The target is CdiI immunity protein domain-containing protein.

Target sequence: MLDRQVVKEFLSCRFCDLDLEAPHDIDREALVEAFCQYVEDDYYEWLKDNFKSFFNYGDPDWEWIRRKISLLRTSGE

Starting minibinder: SNGRVYTKRHGGLLMFLFQAEGPLTKEAQKRIEEIARKVEEHPEFREIVVEVDGFAAPRMVMFLVEVKEDVSDEEAERILEFIREEIERIVREQ

Structure prediction before any mutation:
Amino acid sequence: MLDRQVVKEFLSCRFCDLDLEAPHDIDREALVEAFCQYVEDDYYEWLKDNFKSFFNYGDPDWEWIRRKISLLRTSGE
Amino acid sequence: SNGRVYTKRHGGLLMFLFQAEGPLTKEAQKRIEEIARKVEEHPEFREIVVEVDGFAAPRMVMFLVEVKEDVSDEEAERILEFIREEIERIVREQ
Repeated sequence: MLDRQVVKEFLSCRFCDLDLEAPHDIDREALVEAFCQYVEDDYYEWLKDNFKSFFNYGDPDWEWIRRKISLLRTSGE
Repeated sequence: SNGRVYTKRHGGLLMFLFQAEGPLTKEAQKRIEEIARKVEEHPEFREIVVEVDGFAAPRMVMFLVEVKEDVSDEEAERILEFIREEIERIVREQ
């Protein structure tokens, strides 16, 4: 099981490296949890469409990500 | 064990994530990121690999490996095993 604090630090390092800032309305803890659930379980396929763009080039679809995080909260995990 | 490994495959995209048990030195991080070039230049892999991106932070490492679509799961696993073995060696030597 991924350590959520280690992932949070990792994503912060990567965002800094890419000079990328997530929109202020995206909850950072929710983003960390969504990333961890994607890596630990194939159930959350939504990140795969943004996976390369999100981590390599700093051009994620934030509106799409925001919607998917909202759906995770409605579905209860 | 030096940490936990997670892998995924989505068609021609391989994801390798390593969560280290303890912090990696800056030198280890640099050596780990250089594994991307070793994979791209490897005689066995260079014909099937399109692109490798590696990023290392103090407690976590990620590789994204793009391979040709017809690469078998067995070939993909050999690439990921090579990356794992290289990381383990670097961590051991730090």

All structures and binding outcomes here are computed predictions, not experimental measurements.

## Variant 1

Phe55→Tyr is predicted to be neutral, so the starting design remains the incumbent. On the binder's third strand, either ring rests against target Phe10, Cys13, Arg14 and Asp17. Tyrosine adds hydrogen bonds to Asp17 and the backbone of Cys13 and Arg14, but binder Leu17 and Ala57 lose packing, which may cancel the gain.

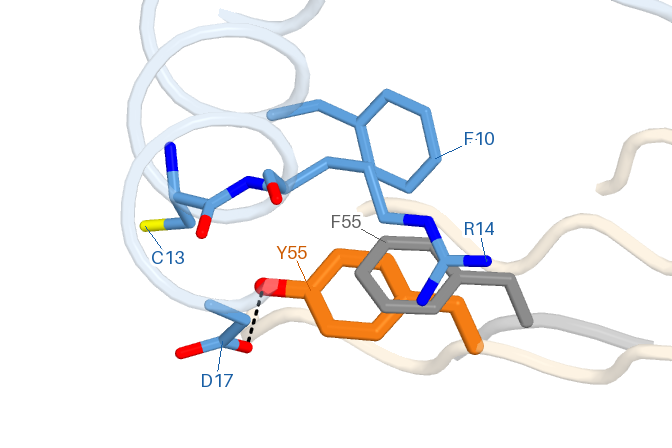
Phe55→Tyr (old side chain gray, new orange) beside target Phe10, Cys13, Arg14 and Asp17 (blue). The close-ups each come from a single predicted structure, whose polar contacts are dashed; the text follows the consensus of the predictions, so the two can differ.

## Variant 2

Glu51→Ile greatly reduces predicted binding. This third-strand glutamate only grazes target Lys52 and Tyr57, yet the variant cannot be placed reliably. Such marginal contacts do not explain the loss.

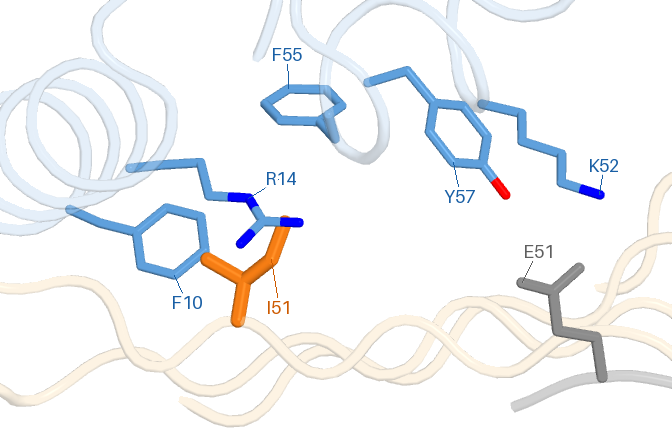
Glu51→Ile overlaid on the incumbent's pose, near target Lys52 and Tyr57.

## Variant 3

With Phe55→Met, the modelled interaction gets weaker and the pose becomes uncertain. Methionine is hydrophobic but flexible, and may be a poor replacement for a flat ring against target Phe10 and Arg14.

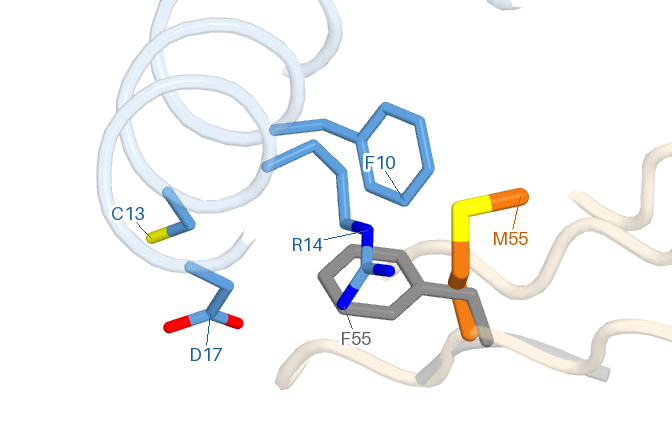
Phe55→Met beside target Phe10, Cys13, Arg14 and Asp17.

## Variant 4

Met15→Phe + Phe55→Ile + Pro58→Glu is predicted to be deleterious. Besides removing the ring at 55, it alters a second-strand methionine touching target Phe51 and a loop proline skimming target Cys13. No dependable pose emerges, and no single substitution can be blamed.

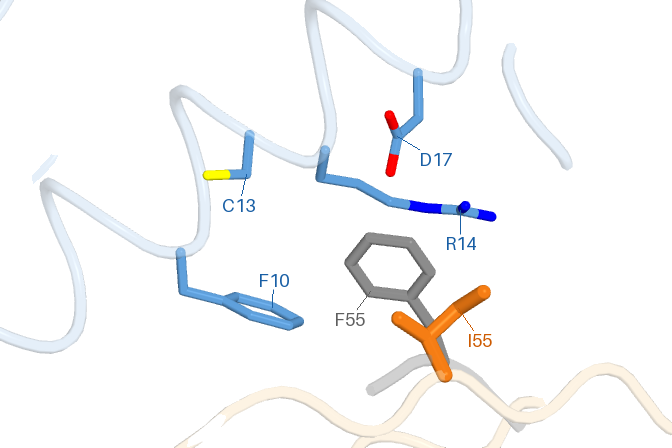
Phe55→Ile with target Phe10, Cys13, Arg14 and Asp17.

## Variant 5

Lys8→His + Met15→Val + Arg59→Lys makes the modelled interaction much weaker. The incumbent's first-strand Lys8 forms a salt bridge with target Asp42 and hydrogen-bonds to the backbone of target Tyr38 and Val39. Shorter, mostly uncharged histidine may manage neither. However, the other substitutions alter residues touching target Phe51 and Val6, and the new pose is unresolved, so the cause stays open.

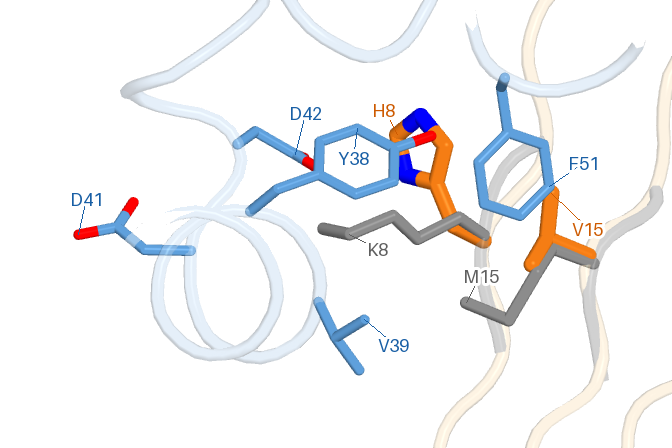
Lys8→His + Met15→Val overlaid on the incumbent's pose, with target Tyr38, Val39, Asp42 and Phe51.

## Variant 6

Phe55→Glu reduces predicted binding and leaves the placement unclear. A carboxylate probably suits neither the hydrophobic face of target Phe10 nor the negative charge of target Asp17, both of which the ring touches.

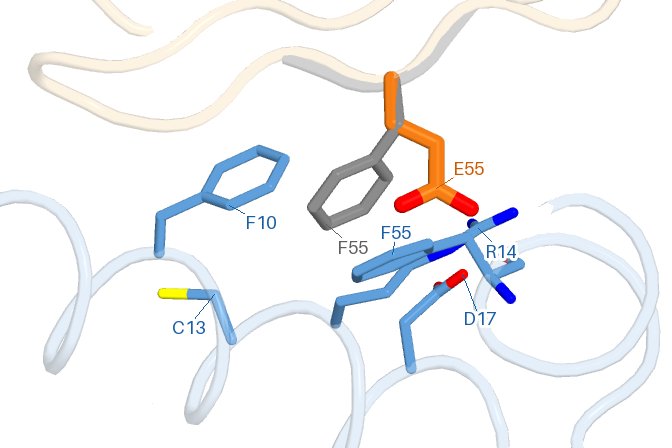
Phe55→Glu superposed on the incumbent, near target Phe10, Arg14 and Asp17.

## Variant 7

Met60→Trp is predicted to be strongly deleterious. On the binder's fourth strand, methionine nestles against target Val6, Val7 and Phe10. The variant has no reliable pose, but a rigid indole may be too bulky where a flexible chain fits.

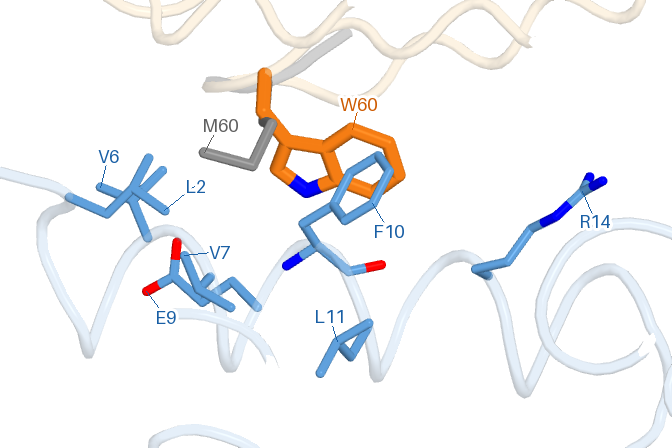
Met60→Trp superposed on the incumbent, beside target Val6, Val7 and Phe10.

## Variant 8

Predicted binding falls sharply with Gln19→Glu. The second-strand glutamine touches target Leu2 and Asp3 and hydrogen-bonds to the latter's backbone. Glutamate keeps the shape but loses the amide donor and could repel Asp3, though no trustworthy pose confirms this.

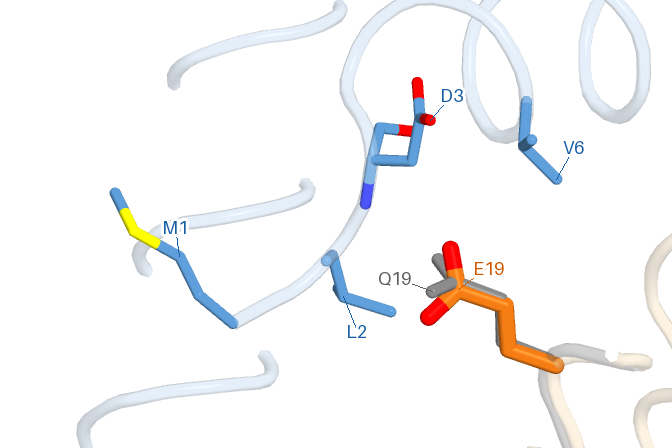
Gln19→Glu overlaid on the incumbent's pose, near target Leu2 and Asp3.

## Variant 9

Ala57→Met weakens the modelled interaction. This third-strand alanine sits against target Phe10 and Cys13. The variant's placement is uncertain, perhaps because there is little room beyond a methyl group.

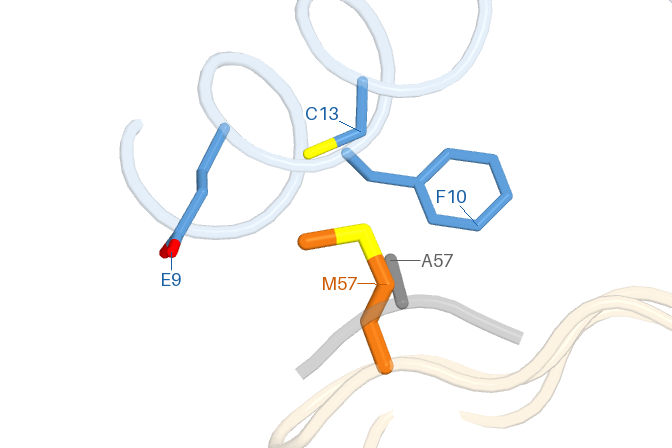
Ala57→Met with target Glu9, Phe10 and Cys13.

## Variant 10

Ala57→Phe is also predicted to be deleterious, again without a settled pose. A ring could in principle stack on target Phe10, but losses with both flexible and aromatic replacements suggest that size is the constraint.

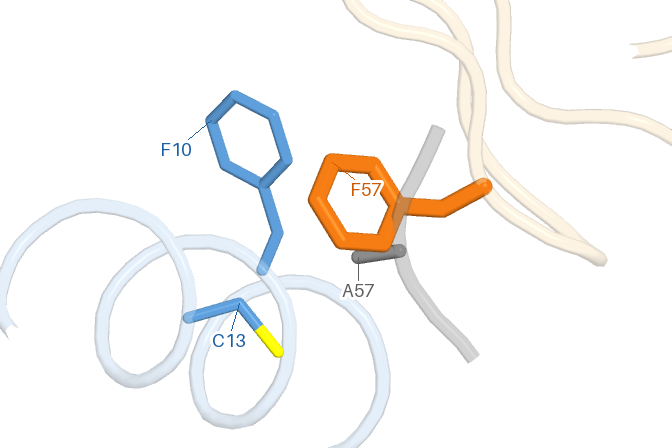
Ala57→Phe beside target Phe10 and Cys13.

## Variant 11

Leu13→His improves predicted binding, and this variant becomes the incumbent. The second-strand leucine has no persistent target contact, whereas histidine lies against target Phe51 and Lys52. A polar ring plausibly suits this mixed aromatic and charged patch. The gain comes although binder Glu66 loses its salt bridge to target Lys52, and binder Lys8 its hydrogen bond to the backbone of target Val39.

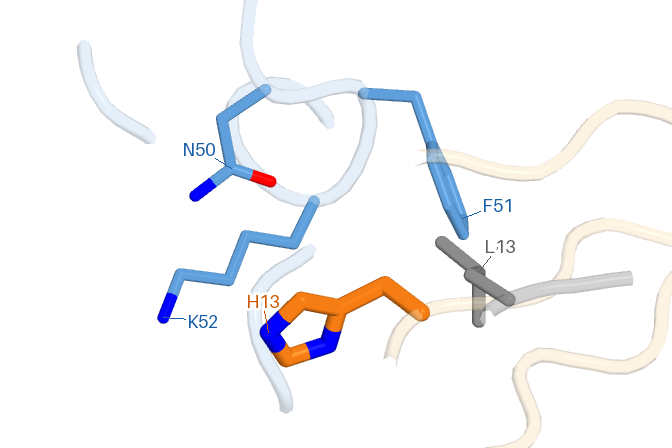
Leu13→His with target Asn50, Phe51 and Lys52.

## Variant 12

With Lys8→Pro, the modelled interaction gets much weaker. In the incumbent, the lysine bonds to the backbone of target Tyr38 and Asp41 and pairs with target Asp42. Proline has no charged tip and lacks the backbone NH used in strand pairing; either could explain why no clear pose emerges.

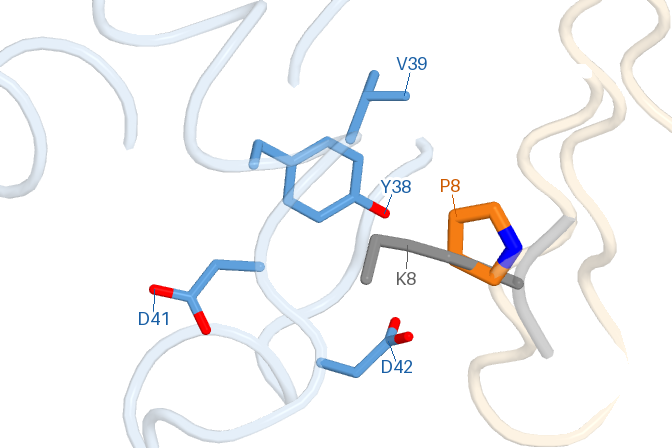
Lys8→Pro superposed on the incumbent, near target Tyr38, Val39, Asp41 and Asp42.

## Variant 13

Phe55→Asn reduces predicted binding. Asparagine touches and hydrogen-bonds to target Arg14 but gives up the ring's contacts with target Phe10, Cys13 and Asp17. The polar bond apparently cannot replace an aromatic surface.

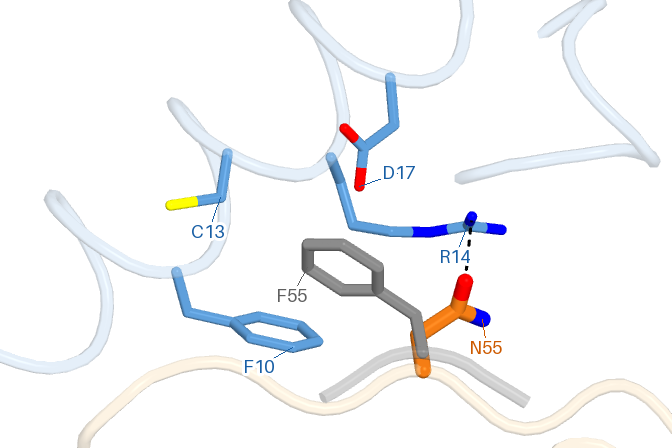
Phe55→Asn beside target Phe10, Cys13, Arg14 and Asp17.

## Variant 14

Met15→Pro is predicted to be highly deleterious. The incumbent's methionine rests on target Val39 and Phe51. Proline probably sacrifices that hydrophobic reach and disturbs the second strand, although the pose is too uncertain to tell.

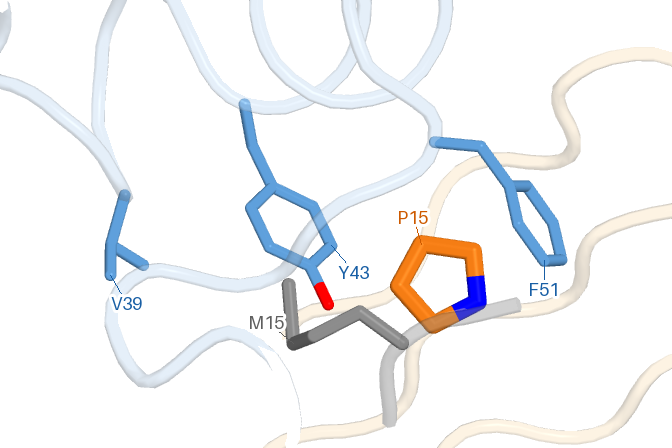
Met15→Pro with target Val39, Tyr43 and Phe51.

## Variant 15

Pro23→Glu + Phe55→Trp + Met62→Glu strengthens the modelled interaction, and all three join His13 in the new incumbent. Binder loop position 23 makes no lasting target contact before or after. Trp55 keeps only target Arg14 among the old ring's partners. On the fourth strand, Met62 touches the target's Phe10, Phe35 and Phe55, while Glu62 retains Phe10 and forms a salt bridge with Arg14. Binder Leu64 also gains contact with target Ser53.

An indole and a carboxylate are both natural partners for arginine, which may explain the gain, but no substitution can be credited individually.

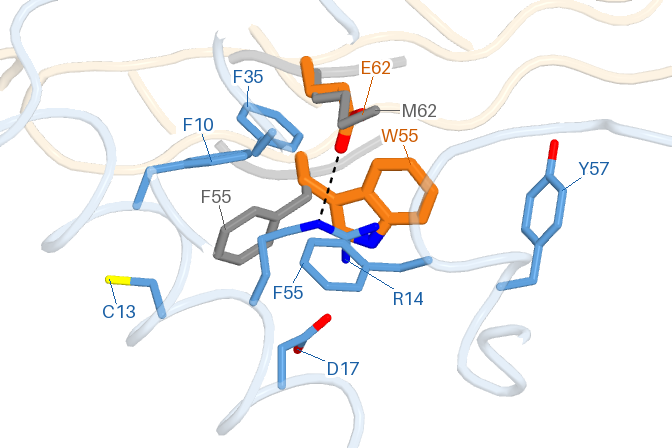
Phe55→Trp + Met62→Glu with target residues including Phe10, Arg14 and Phe35.

## Variant 16

Arg59→Lys, now tested alone, greatly reduces predicted binding. The incumbent's loop arginine leans on target Val6 and forms a salt bridge with target Glu9. Lysine preserves the charge yet yields no dependable pose, suggesting that arginine's reach or broad guanidinium group matters.

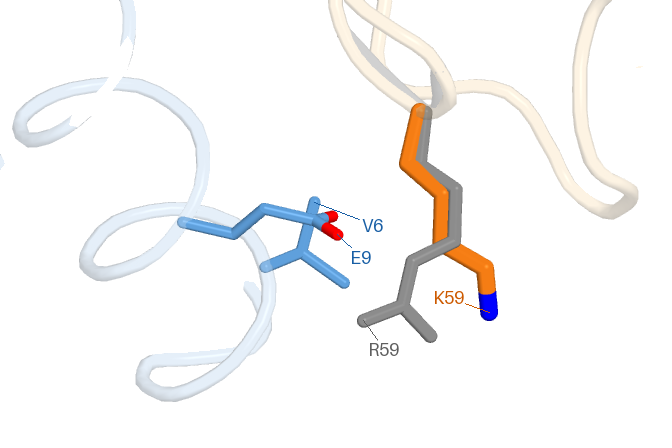
Arg59→Lys overlaid on the incumbent's pose, beside target Val6 and Glu9.

## Variant 17

Glu51→Ser is predicted to be beneficial and is carried forward. Neither residue consistently touches the target, so contacts do not explain the gain. Given isoleucine's result in the starting design, this binder position may prefer a small polar side chain.

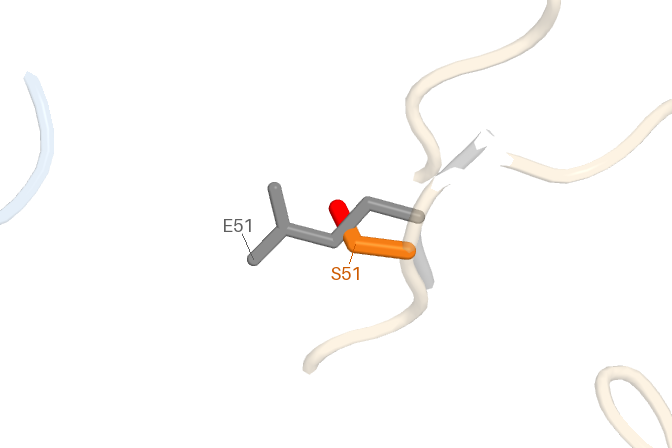
Glu51→Ser, with no target residue close enough to draw.

## Variant 18

Leu24→Ile makes the modelled interaction much weaker, and the incumbent stands. Neither side chain makes stable target contact from this binder loop. Branching nearer the backbone might upset the binder's own packing, but that is conjecture.

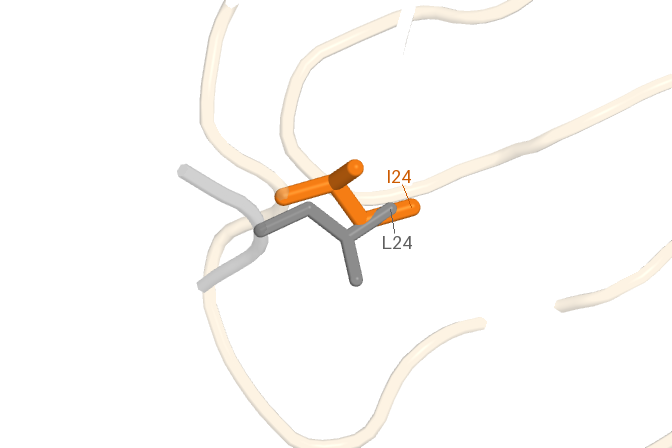
Leu24→Ile, with no target residue near enough to show.

## What this target wants from a binder

The best design is variant 17, carrying Leu13→His + Pro23→Glu + Glu51→Ser + Phe55→Trp + Met62→Glu. Its predicted binding is far better than the starting design's, and its interface is modelled with confidence.

Final sequence: SNGRVYTKRHGGHLMFLFQAEGELTKEAQKRIEEIARKVEEHPEFREIVVSVDGWAAPRMVEFLVEVKEDVSDEEAERILEFIREEIERIVREQ

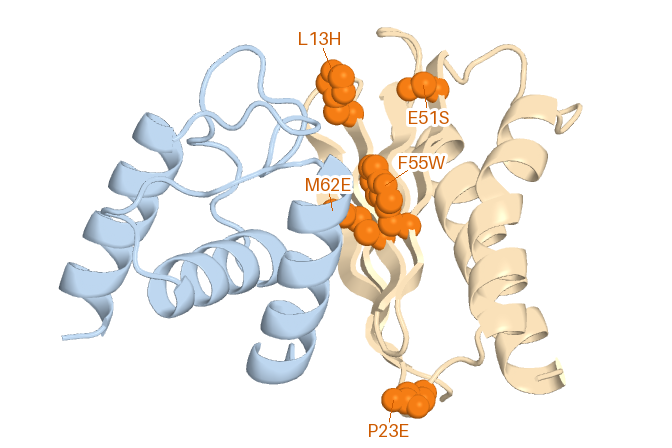
The final complex, with the target pale blue, the binder pale orange and side chains that differ from the start as orange spheres.

The predictions favor a sheet that covers the target's hydrophobic patches and hydrogen-bonds to its backbone. Binder Tyr6 and Gln19 bond to the target's N-terminal backbone, and Lys8 to that of target Tyr38 and Asp41. Hydrophobic binder Met15 and Leu17 cover target Val39, while small Ala57 and flexible Met60 meet target Phe10. Binder His10, His13 and Leu64 engage the target loop spanning Leu47 to Tyr57.

The predictions also favor an aromatic ring at binder position 55 against target Arg14, arginine at 59 and, without direct contact, serine at 51 and leucine at 24. Glutamates at 23 and 62 are supported only together with Trp55. The salt bridges seen earlier for binder Lys8, Arg59 and Glu62 are absent from the final model, so charge pairing is unlikely to be the whole explanation for those residues.

The changes to avoid are proline at binder strand positions 8 and 15, added bulk at 57 or 60, a negative charge at 19, isoleucine at 51 and loss of the ring at 55. Even conservative substitutions such as Arg59→Lys and Leu24→Ile carry large predicted costs.